User: The target is the DUF6076 domain-containing protein from uncultured Oscillibacter sp., and the binder is a 69-residue minibinder.
Target sequence: MYQQLKQSAATCSINYDFLPLKGSIVLTERYTFPTLRDFLYVELGRAILHGNAPKQCRLCGGWFLHKQGDRAIYCERIAPGETEKTCREIGARAVFEKKLQNEDSWKLYKRAYKKYYARYMKGNMSQAEFKDWGEQAAAERDAALEQLKATADAALRASITQKLKEDLNRL
Starting binder sequence: RHIRRFSFDENTEGFDLPAAARELAAELSDIFGIDAADLAEIILLAADPDGRLSVVEEDGELYLVIDDN

Structure prediction before any mutation:
Amino acid sequence: MYQQLKQSAATCSINYDFLPLKGSIVLTERYTFPTLRDFLYVELGRAILHGNAPKQCRLCGGWFLHKQGDRAIYCERIAPGETEKTCREIGARAVFEKKLQNEDSWKLYKRAYKKYYARYMKGNMSQAEFKDWGEQAAAERDAALEQLKATADAALRASITQKLKEDLNRL
Amino acid sequence: RHIRRFSFDENTEGFDLPAAARELAAELSDIFGIDAADLAEIILLAADPDGRLSVVEEDGELYLVIDDN
């Protein structure tokens, strides 16, 4: 084990200087490496030592580093197709809106079900009519939920939810 | 203020960090259990997380600098 690790090791020399500049002290570090590979090896090791963890941005797929304890799942780069908005700005909003719309779809279904079940129990709707509505309503709910799983665009998600609301209440 | 200067025993007319990162990633891919292309991107990010690394020429030599104002 030690023999293999020694063969992969990187080395450098480091010189530190404290230089006064305009009433403050500047720390200078001068590194000398044999190769670029050694530089990259040492810097990777320093990142690991500092607890920086690589993650893939959930929106763009690009890698970014986050500090230990940071819960970011989106990078801070300008998002694909944007001029000013970062992946963090877009992604957090899209996830929040997706969660609300999924919950709204179940609420819409439950509200419609309660309404038509009450009609059936009062005799204002036949058993066959209620069964027909119920089978179609469950299929429409499940279709909307599947579409919402596959769709991140907020406007398209809102139209799916509105369509479900209209379909559930057609009678 | 913090200044880091990176000098190299190999003299080159420039620094091909992406190529060096790919070579290192190929070397370390099995150890880390990470695909070499992904690891190369991580290596570059670790070396310059803020995109502040610059090339400086002095007396015919090239070196890399990070100057944190």
Every structure and every binding outcome here is computed by a structure prediction model; no assay has tested any of them. Trial 1 puts lysine in place of Asp9, in the loop after the binder's first strand. What happens?

Reply: The change is predicted to be neutral, so the parent stays as it is. Asp9 lies against the target's Pro34 and pairs backbone to backbone with Phe33. Lys9 keeps both contacts, reaches Thr32 as well, and adds a backbone hydrogen bond with Pro34. The backbone pairing doesn't depend on the side chain's charge, which probably explains the tolerance.

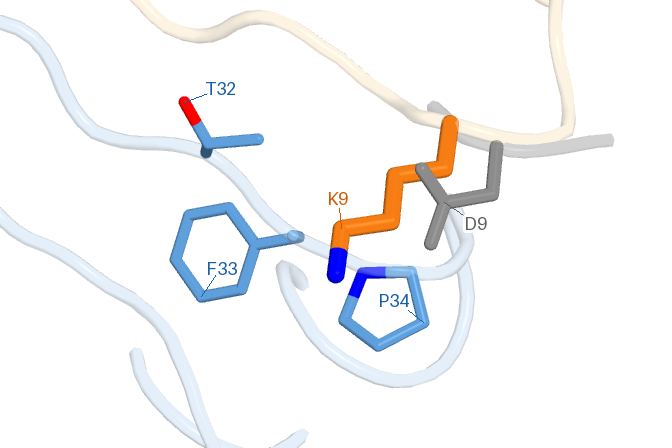
Lysine in place of Asp9, with the old side chain gray, the new one orange, and the target's Thr32, Phe33 and Pro34 blue. In every panel, a dashed line is a polar contact in that particular model; the text goes by what most predictions agree on, which may be fewer bonds.

User: Trial 2 makes two changes to that parent: glutamine in place of Glu10, in the same loop, and arginine in place of Ala20, on the first helix. How does the pair do?

Reply: Predicted binding is about the same, and the parent is kept. Gln10 holds Glu10's backbone hydrogen bond with the target's Pro34 and its contact with Thr35. Arg20 still rests on Leu36, as Ala20 did. Elsewhere, the binder's Glu41 loses its side-chain hydrogen bond to the backbone of Trp63. The local contacts survive both changes, which fits the flat result.

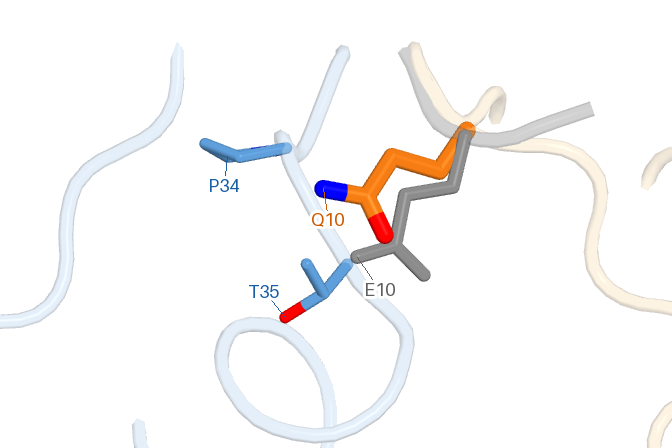
Glutamine in place of Glu10, beside the target's Pro34 and Thr35.

User: Trial 3 puts proline in place of Leu53, in a loop that follows the second helix. What does that do to the parent?

Reply: It is predicted to weaken binding, and the parent stands. Leu53 touches the target's Phe39; Pro53 has no steady contact. The binder's first strand also loses contacts with Val26 and Leu27, while Arg5 gains a salt bridge with Asp17 and Ser7 a hydrogen bond to Thr32. Losing a greasy contact with Phe39 is a likely part of the cause.

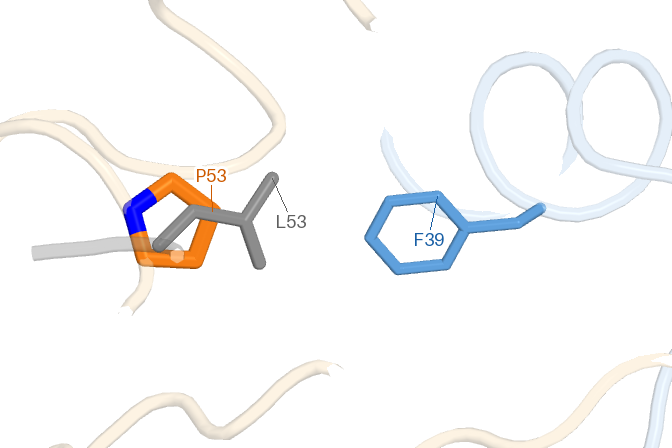
Proline in place of Leu53, near the target's Phe39.

User: Trial 4 puts proline in place of Ser7, in the middle of the first strand. Does the parent gain or lose?

Reply: A predicted loss, so the change is dropped. Ser7 pairs through its backbone with the target's Tyr31 and Phe33. Pro7 makes neither hydrogen bond and only grazes Phe33 and Pro34. The whole pose shifts, and contacts with Val26 and Leu27 disappear. Proline has no backbone N–H to offer, which probably breaks the strand pairing here.

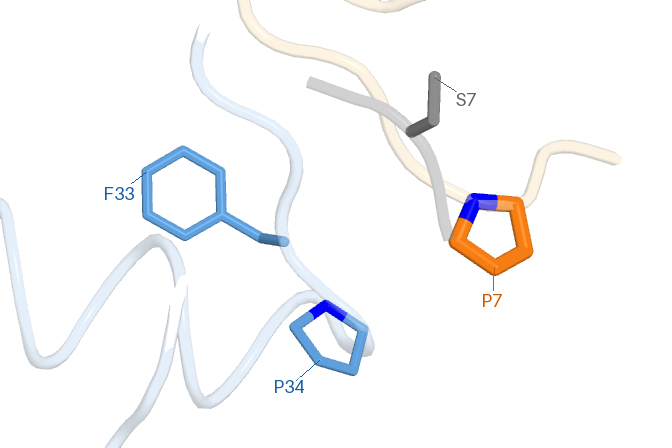
Proline in place of Ser7, with the target's Phe33 and Pro34.

User: Trial 5 combines isoleucine in place of Phe32, at the end of the first helix, with tryptophan in place of Glu41, on the second helix. What is the result?

Reply: Neutral, as modelled, and the parent carries on. Phe32 sits on the target's Ile48, and Ile32 loses that contact. Glu41 contacts Trp63 and hydrogen-bonds to its backbone; Trp41 leans on Arg77 instead. Leu53 also lets go of Phe39. The contacts mostly show losses, so they don't explain why the prediction holds steady.

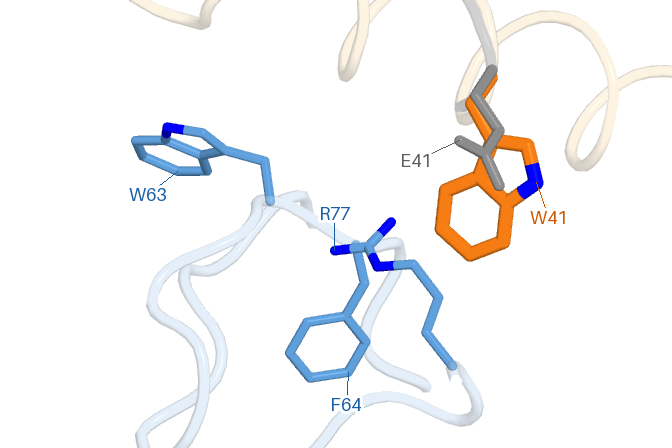
Tryptophan in place of Glu41, with the target's Trp63, Phe64 and Arg77.

User: Trial 6 returns to the first strand and the loop after it, with methionine in place of Ser7 and serine in place of Asp9. How does the parent respond?

Reply: With no real change in predicted binding; neither change is kept. Met7 retains the backbone pairing with the target's Tyr31 and Phe33 and adds a contact with Arg30. Ser9 keeps its backbone hydrogen bond with Phe33 but gives up Pro34, which Glu10 now touches. Unlike proline, methionine leaves the backbone free to pair, a likely reason the strand holds.

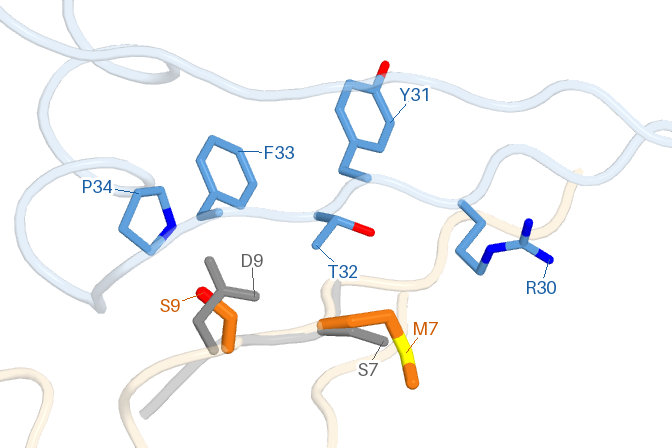
Methionine in place of Ser7 and serine in place of Asp9, with the target's Arg30, Tyr31, Thr32, Phe33 and Pro34.

User: Trial 7 has asparagine in place of Asp9 and phenylalanine in place of Leu45, on the second helix. Better or worse than the parent?

Reply: Neither: the pair is predicted to be neutral, and the parent is unchanged. Asn9 reproduces both of Asp9's contacts. Leu45 touches the target's Trp63, Phe64 and Leu65, whereas Phe45 keeps only Leu65, with the binder's Ile42 now reaching Leu65 too. A larger greasy side chain at 45 apparently buys nothing extra.

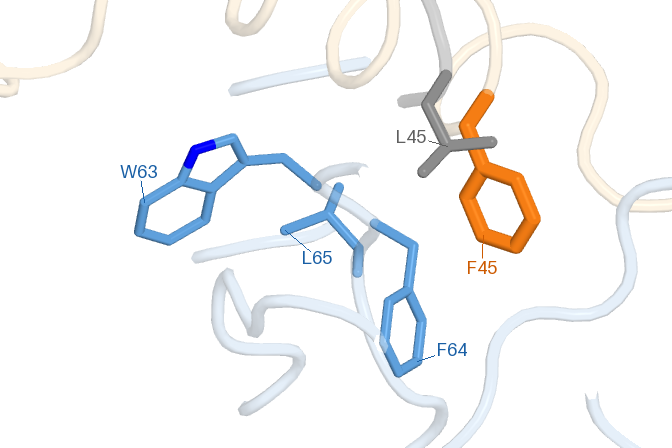
Phenylalanine in place of Leu45, with the target's Trp63, Phe64 and Leu65.

User: Trial 8 is a small change on the first helix, serine in place of Ala21. What does it do?

Reply: Very little; the modelled interface neither improves nor deteriorates overall, and the parent remains. Ala21 only skims the target's Leu40, and Ser21 does the same. Glu10 loses its contact with Thr35. Serine is nearly as small as alanine, which probably lets it fit at this margin.

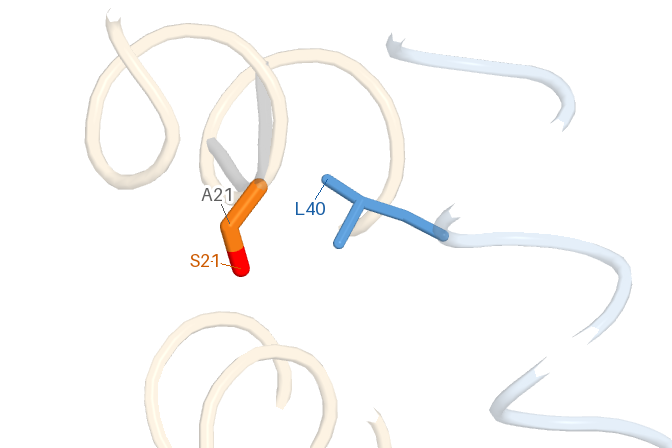
Serine in place of Ala21, near the target's Leu40.

User: Trial 9 puts leucine in place of Thr12, in the loop before the first helix, and leucine in place of Ile31, near that helix's end. Is there an effect?

Reply: No clear one: predicted binding stays level, and the parent is retained. Neither position has a steady contact with the target, before or after. At a distance, Glu10 gains a side-chain hydrogen bond to the backbone of Leu36, while Phe15 loses contact with Leu36. Changes this far from the target would be expected to matter little.

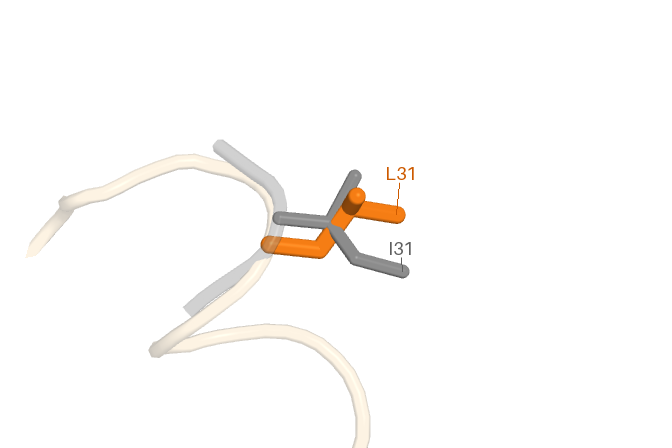
Leucine in place of Ile31, with no target residue close enough to be drawn.

User: Trial 10 pairs aspartate in place of Ala21 with methionine in place of Asp38, at the second helix. How does this one fare?

Reply: It is predicted to be strongly deleterious, and the parent stays. In the parent, Ala21 lies at the edge of the target's Leu40, and Asp38 touches Trp63 and hydrogen-bonds to it. With both changes, the model finds no dependable placement, so there are no new contacts to read. A charge near Leu40 and the loss of Asp38's polar group are both suspects, but this trial can't separate them.

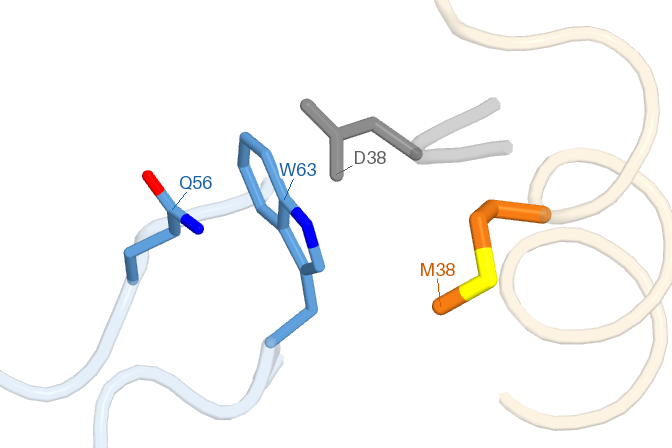
Methionine in place of Asp38, laid onto the earlier pose with the target's Gln56 and Trp63.

User: Trial 11 places tryptophan at Leu24, on the first helix, and leucine at Ile42, on the second. Does the added bulk help the parent?

Reply: No, the pair is predicted to weaken binding and isn't carried forward. Leu24 touches the target's Arg37, Leu40 and Tyr41; Trp24 keeps these and adds Leu5 and Leu44. Leu42 keeps Ile42's contacts with Pro54 and Trp63. The damage appears in the first strand, which loses contacts with Val26 and Leu27, and Arg1 comes near Lys22, a like charge. The contacts at the changed positions don't explain the loss.

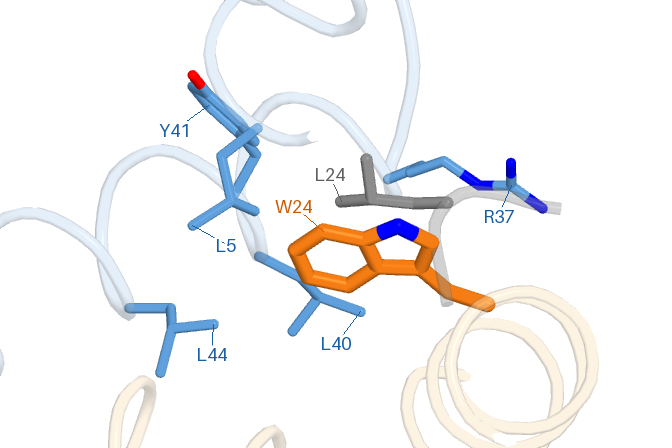
Tryptophan in place of Leu24, with the target's Leu5, Arg37, Leu40, Tyr41 and Leu44.

User: Trial 12 puts glutamine in place of Arg5, on the first strand, and glutamate in place of Asp16, in the loop before the first helix. What changes?

Reply: Almost nothing; the pair is predicted to be neutral, leaving the parent in place. Gln5 keeps Arg5's backbone pairing with the target's Glu29 and Tyr31 and its contact with Arg30. Glu16, like Asp16, just brushes Leu36. Position 5 seems to work mainly through its backbone, so losing the positive charge costs little.

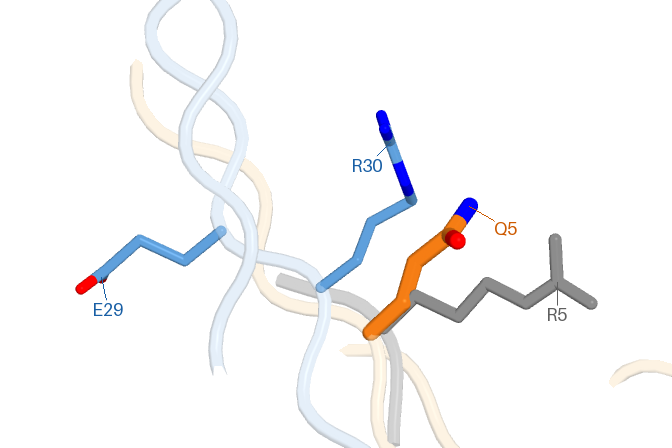
Glutamine in place of Arg5, with the target's Glu29 and Arg30.

User: Trial 13 puts glutamate in place of Leu45, the second-helix residue beside the target's Trp63, Phe64 and Leu65. What is the outcome?

Reply: The change is predicted to strengthen binding, and this design becomes the new parent. Glu45 gives up Trp63 and Phe64 but stays against Leu65 and hydrogen-bonds to its backbone through the side chain. Nearby, Ile34 now reaches Pro54 and Trp63, and Ile42 reaches Leu65, while Glu41 loses Trp63. A plausible reading is that a polar side chain finds a partner here while neighbouring isoleucines cover the greasy surface.

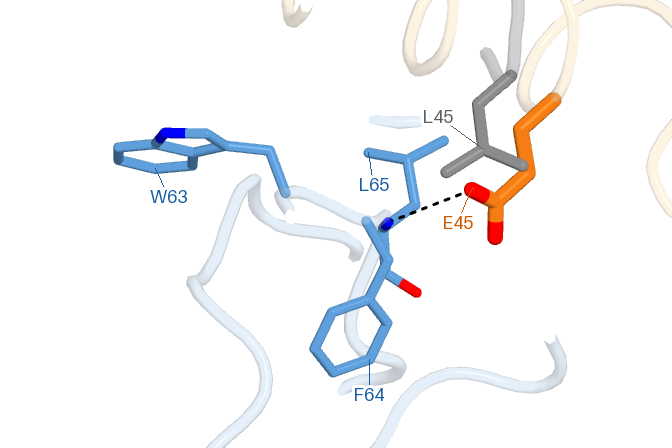
Glutamate in place of Leu45, with the target's Trp63, Phe64 and Leu65.

User: Trial 14 builds on that parent, with tyrosine in place of Phe8, at the end of the first strand, and serine in place of Ala20. What does the model predict?

Reply: A loss, so the Glu45 parent stays. Phe8 sits among the target's Phe33, Thr35, Leu36 and Phe39; Tyr8 keeps only Leu36. Ser20 still touches Leu36. Backbone pairing with Leu27 also goes, from both Arg1 and Ile3. Tyrosine's added hydroxyl may suit this greasy pocket poorly, though the two changes came together.

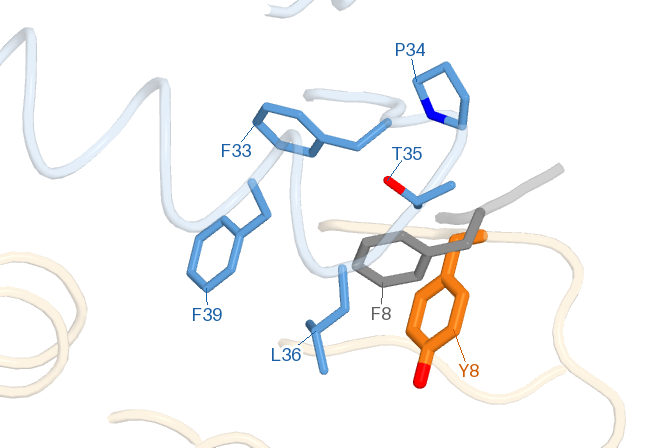
Tyrosine in place of Phe8, with the target's Phe33, Pro34, Thr35, Leu36 and Phe39.

User: Trial 15 tests leucine in place of Phe8, together with isoleucine in place of Glu41. How does this pair compare with the parent?

Reply: The modelled interface deteriorates, and neither change is adopted. Leu8 keeps the target's Phe33, Thr35 and Leu36 but loses Phe39. Glu41 is at the fringe of Arg77, and Ile41 is no closer, though it also grazes Trp63. Glu45 gains a salt bridge with Arg77, yet the first strand loses contacts with Val26 and Leu27. Leucine's smaller, non-aromatic side chain may fill the site less well, but the trial doesn't isolate it.

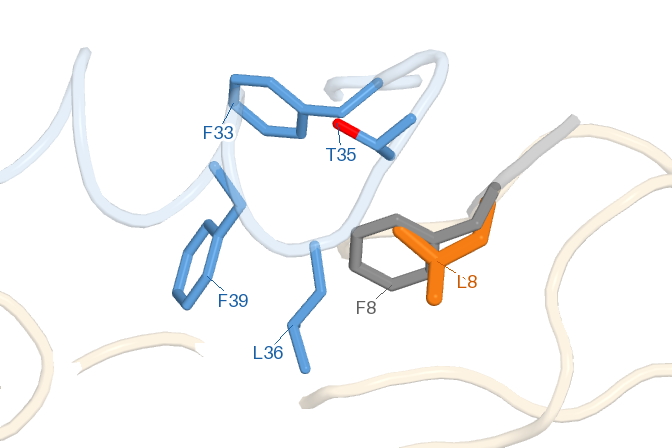
Leucine in place of Phe8, with the target's Phe33, Thr35, Leu36 and Phe39.

User: Trial 16 puts proline in place of Ser7 again, now with aspartate in place of Glu45. What happens to the parent's binding?

Reply: A large predicted loss; the parent is untouched. Pro7 again loses the backbone pairing with the target's Tyr31 and Phe33, and the pose shifts. Asp45 keeps the side-chain hydrogen bond to Leu65's backbone, touches Phe64 and forms a salt bridge with Arg77. Proline's missing N–H is the likelier culprit, given its loss when tried alone, but aspartate's share is unknown.

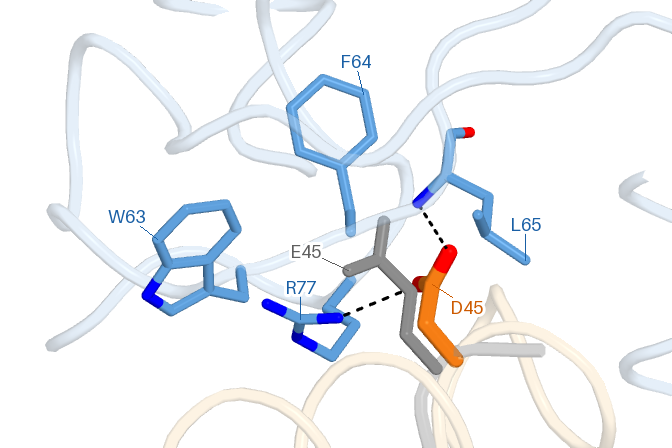
Aspartate in place of Glu45, with the target's Trp63, Phe64, Leu65 and Arg77.

User: Trial 17 has lysine in place of Glu13, in the loop before the first helix, and methionine in place of Phe32, at that helix's end. Where does it land?

Reply: Predicted binding improves, and both changes enter the new parent. Position 13 has no steady contact with the target either way. Phe32 touches Leu44, Ile48 and Pro54 in the old parent, while Met32 only skims the last two. The gains lie elsewhere: Glu10 hydrogen-bonds to Leu36's backbone, and Asp38 bonds to Trp63's backbone and forms a salt bridge with Arg77. Glu45 loses its hydrogen bond to Leu65. The new polar contacts may help, but the contacts don't show which change brings them.

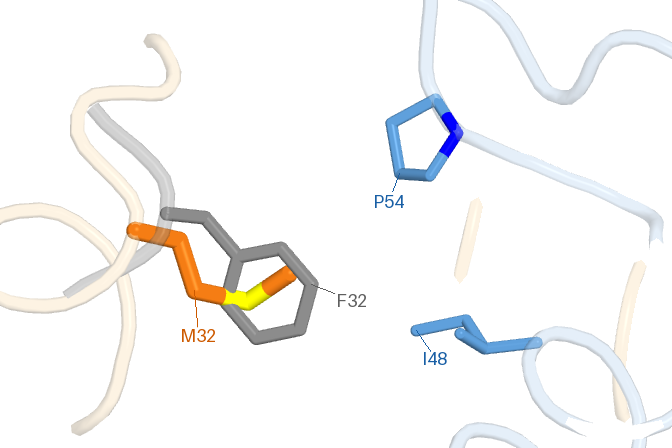
Methionine in place of Phe32, with the target's Ile48 and Pro54.

User: Trial 18 changes the newest parent by putting asparagine in place of Asp48, in a loop after the second helix. Any effect?

Reply: None to speak of; the change is predicted to be neutral and isn't kept. Neither Asp48 nor Asn48 has a steady contact with the target. Arg4 gains a salt bridge with Glu43, without a visible benefit in the prediction. Position 48's distance from the target probably explains its indifference.

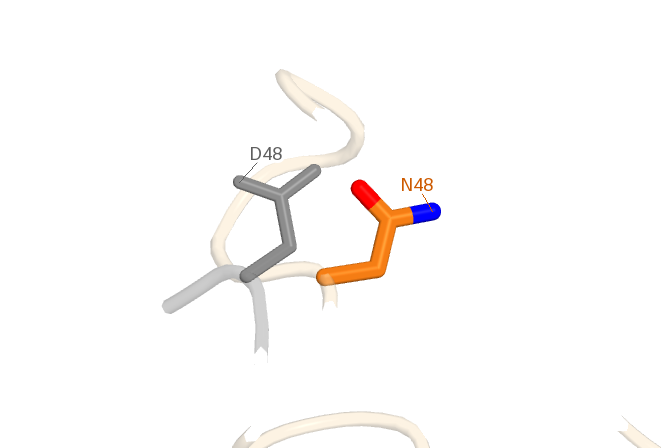
Asparagine in place of Asp48, with no target residue close enough to be drawn.

User: Trial 19 revisits lysine in place of Asp9, this time on the current parent. Does the new background alter the answer?

Reply: It doesn't: binding is predicted to stay about the same, and the parent keeps Asp9. Lys9 again holds the backbone hydrogen bond with the target's Phe33 and the contact with Pro34, and again adds Thr32. Glu10 loses its hydrogen bond to Leu36's backbone. As before, the backbone pairing survives the swap in charge, a likely reason for the tolerance.

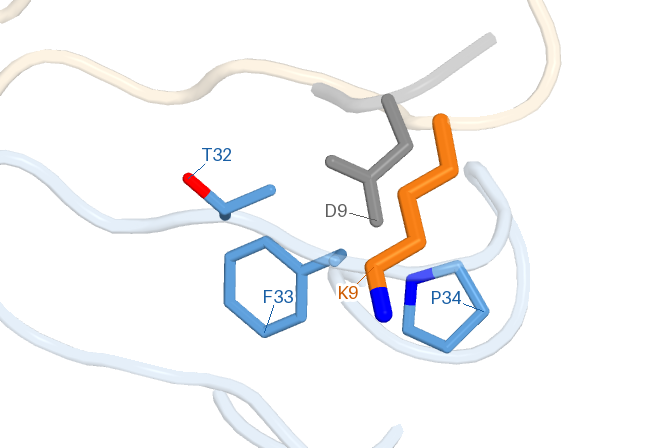
Lysine in place of Asp9 on the later parent, with the target's Thr32, Phe33 and Pro34.

User: Which design is the overall best, and what does this target want from a binder?

Reply: The best is the parent from trial 17, which carries glutamate at 45, lysine at 13 and methionine at 32. Its predicted gain over the start is large.
Final binder sequence: RHIRRFSFDENTKGFDLPAAARELAAELSDIMGIDAADLAEIILEAADPDGRLSVVEEDGELYLVIDDN

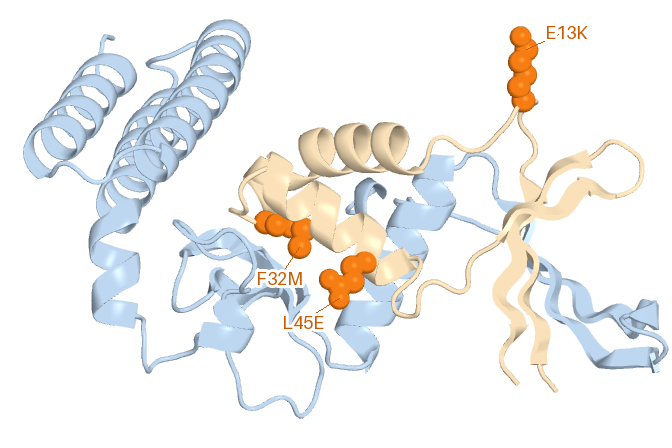
The whole final complex, with the target pale blue, the binder pale orange, and the side chains that differ from the start as orange spheres.

User: So what should a designer take from these predictions?

Reply: They favor a first strand that pairs backbone to backbone with the target's strand from Glu29 to Phe33. Side chains at 5, 7 and 9 can vary, but proline at 7 should be avoided: it loses alone and again in a pair.

At 8, they favor phenylalanine, set among Phe33, Thr35, Leu36 and Phe39. Tyrosine and leucine both come out worse, though each arrives with a second change. Leucine at 53, against Phe39, is preferred to proline.

On the first helix, small residues suit 21, and leucine at 24 meets Arg37, Leu40 and Tyr41. Aspartate at 21 and tryptophan at 24 appear only in losing pairs, so they merit caution rather than a ban.

On the second helix, glutamate at 45 is the clearest single gain, beside Leu65 and, in the final model, Lys67. Greasy residues at 34 and 42 cover Pro54 and Trp63. An acidic residue at 38 can engage Trp63's backbone and Arg77; its replacement by methionine belongs to a badly losing pair, so that lesson stays tentative. So does the value of lysine at 13 and methionine at 32, which are never tested apart.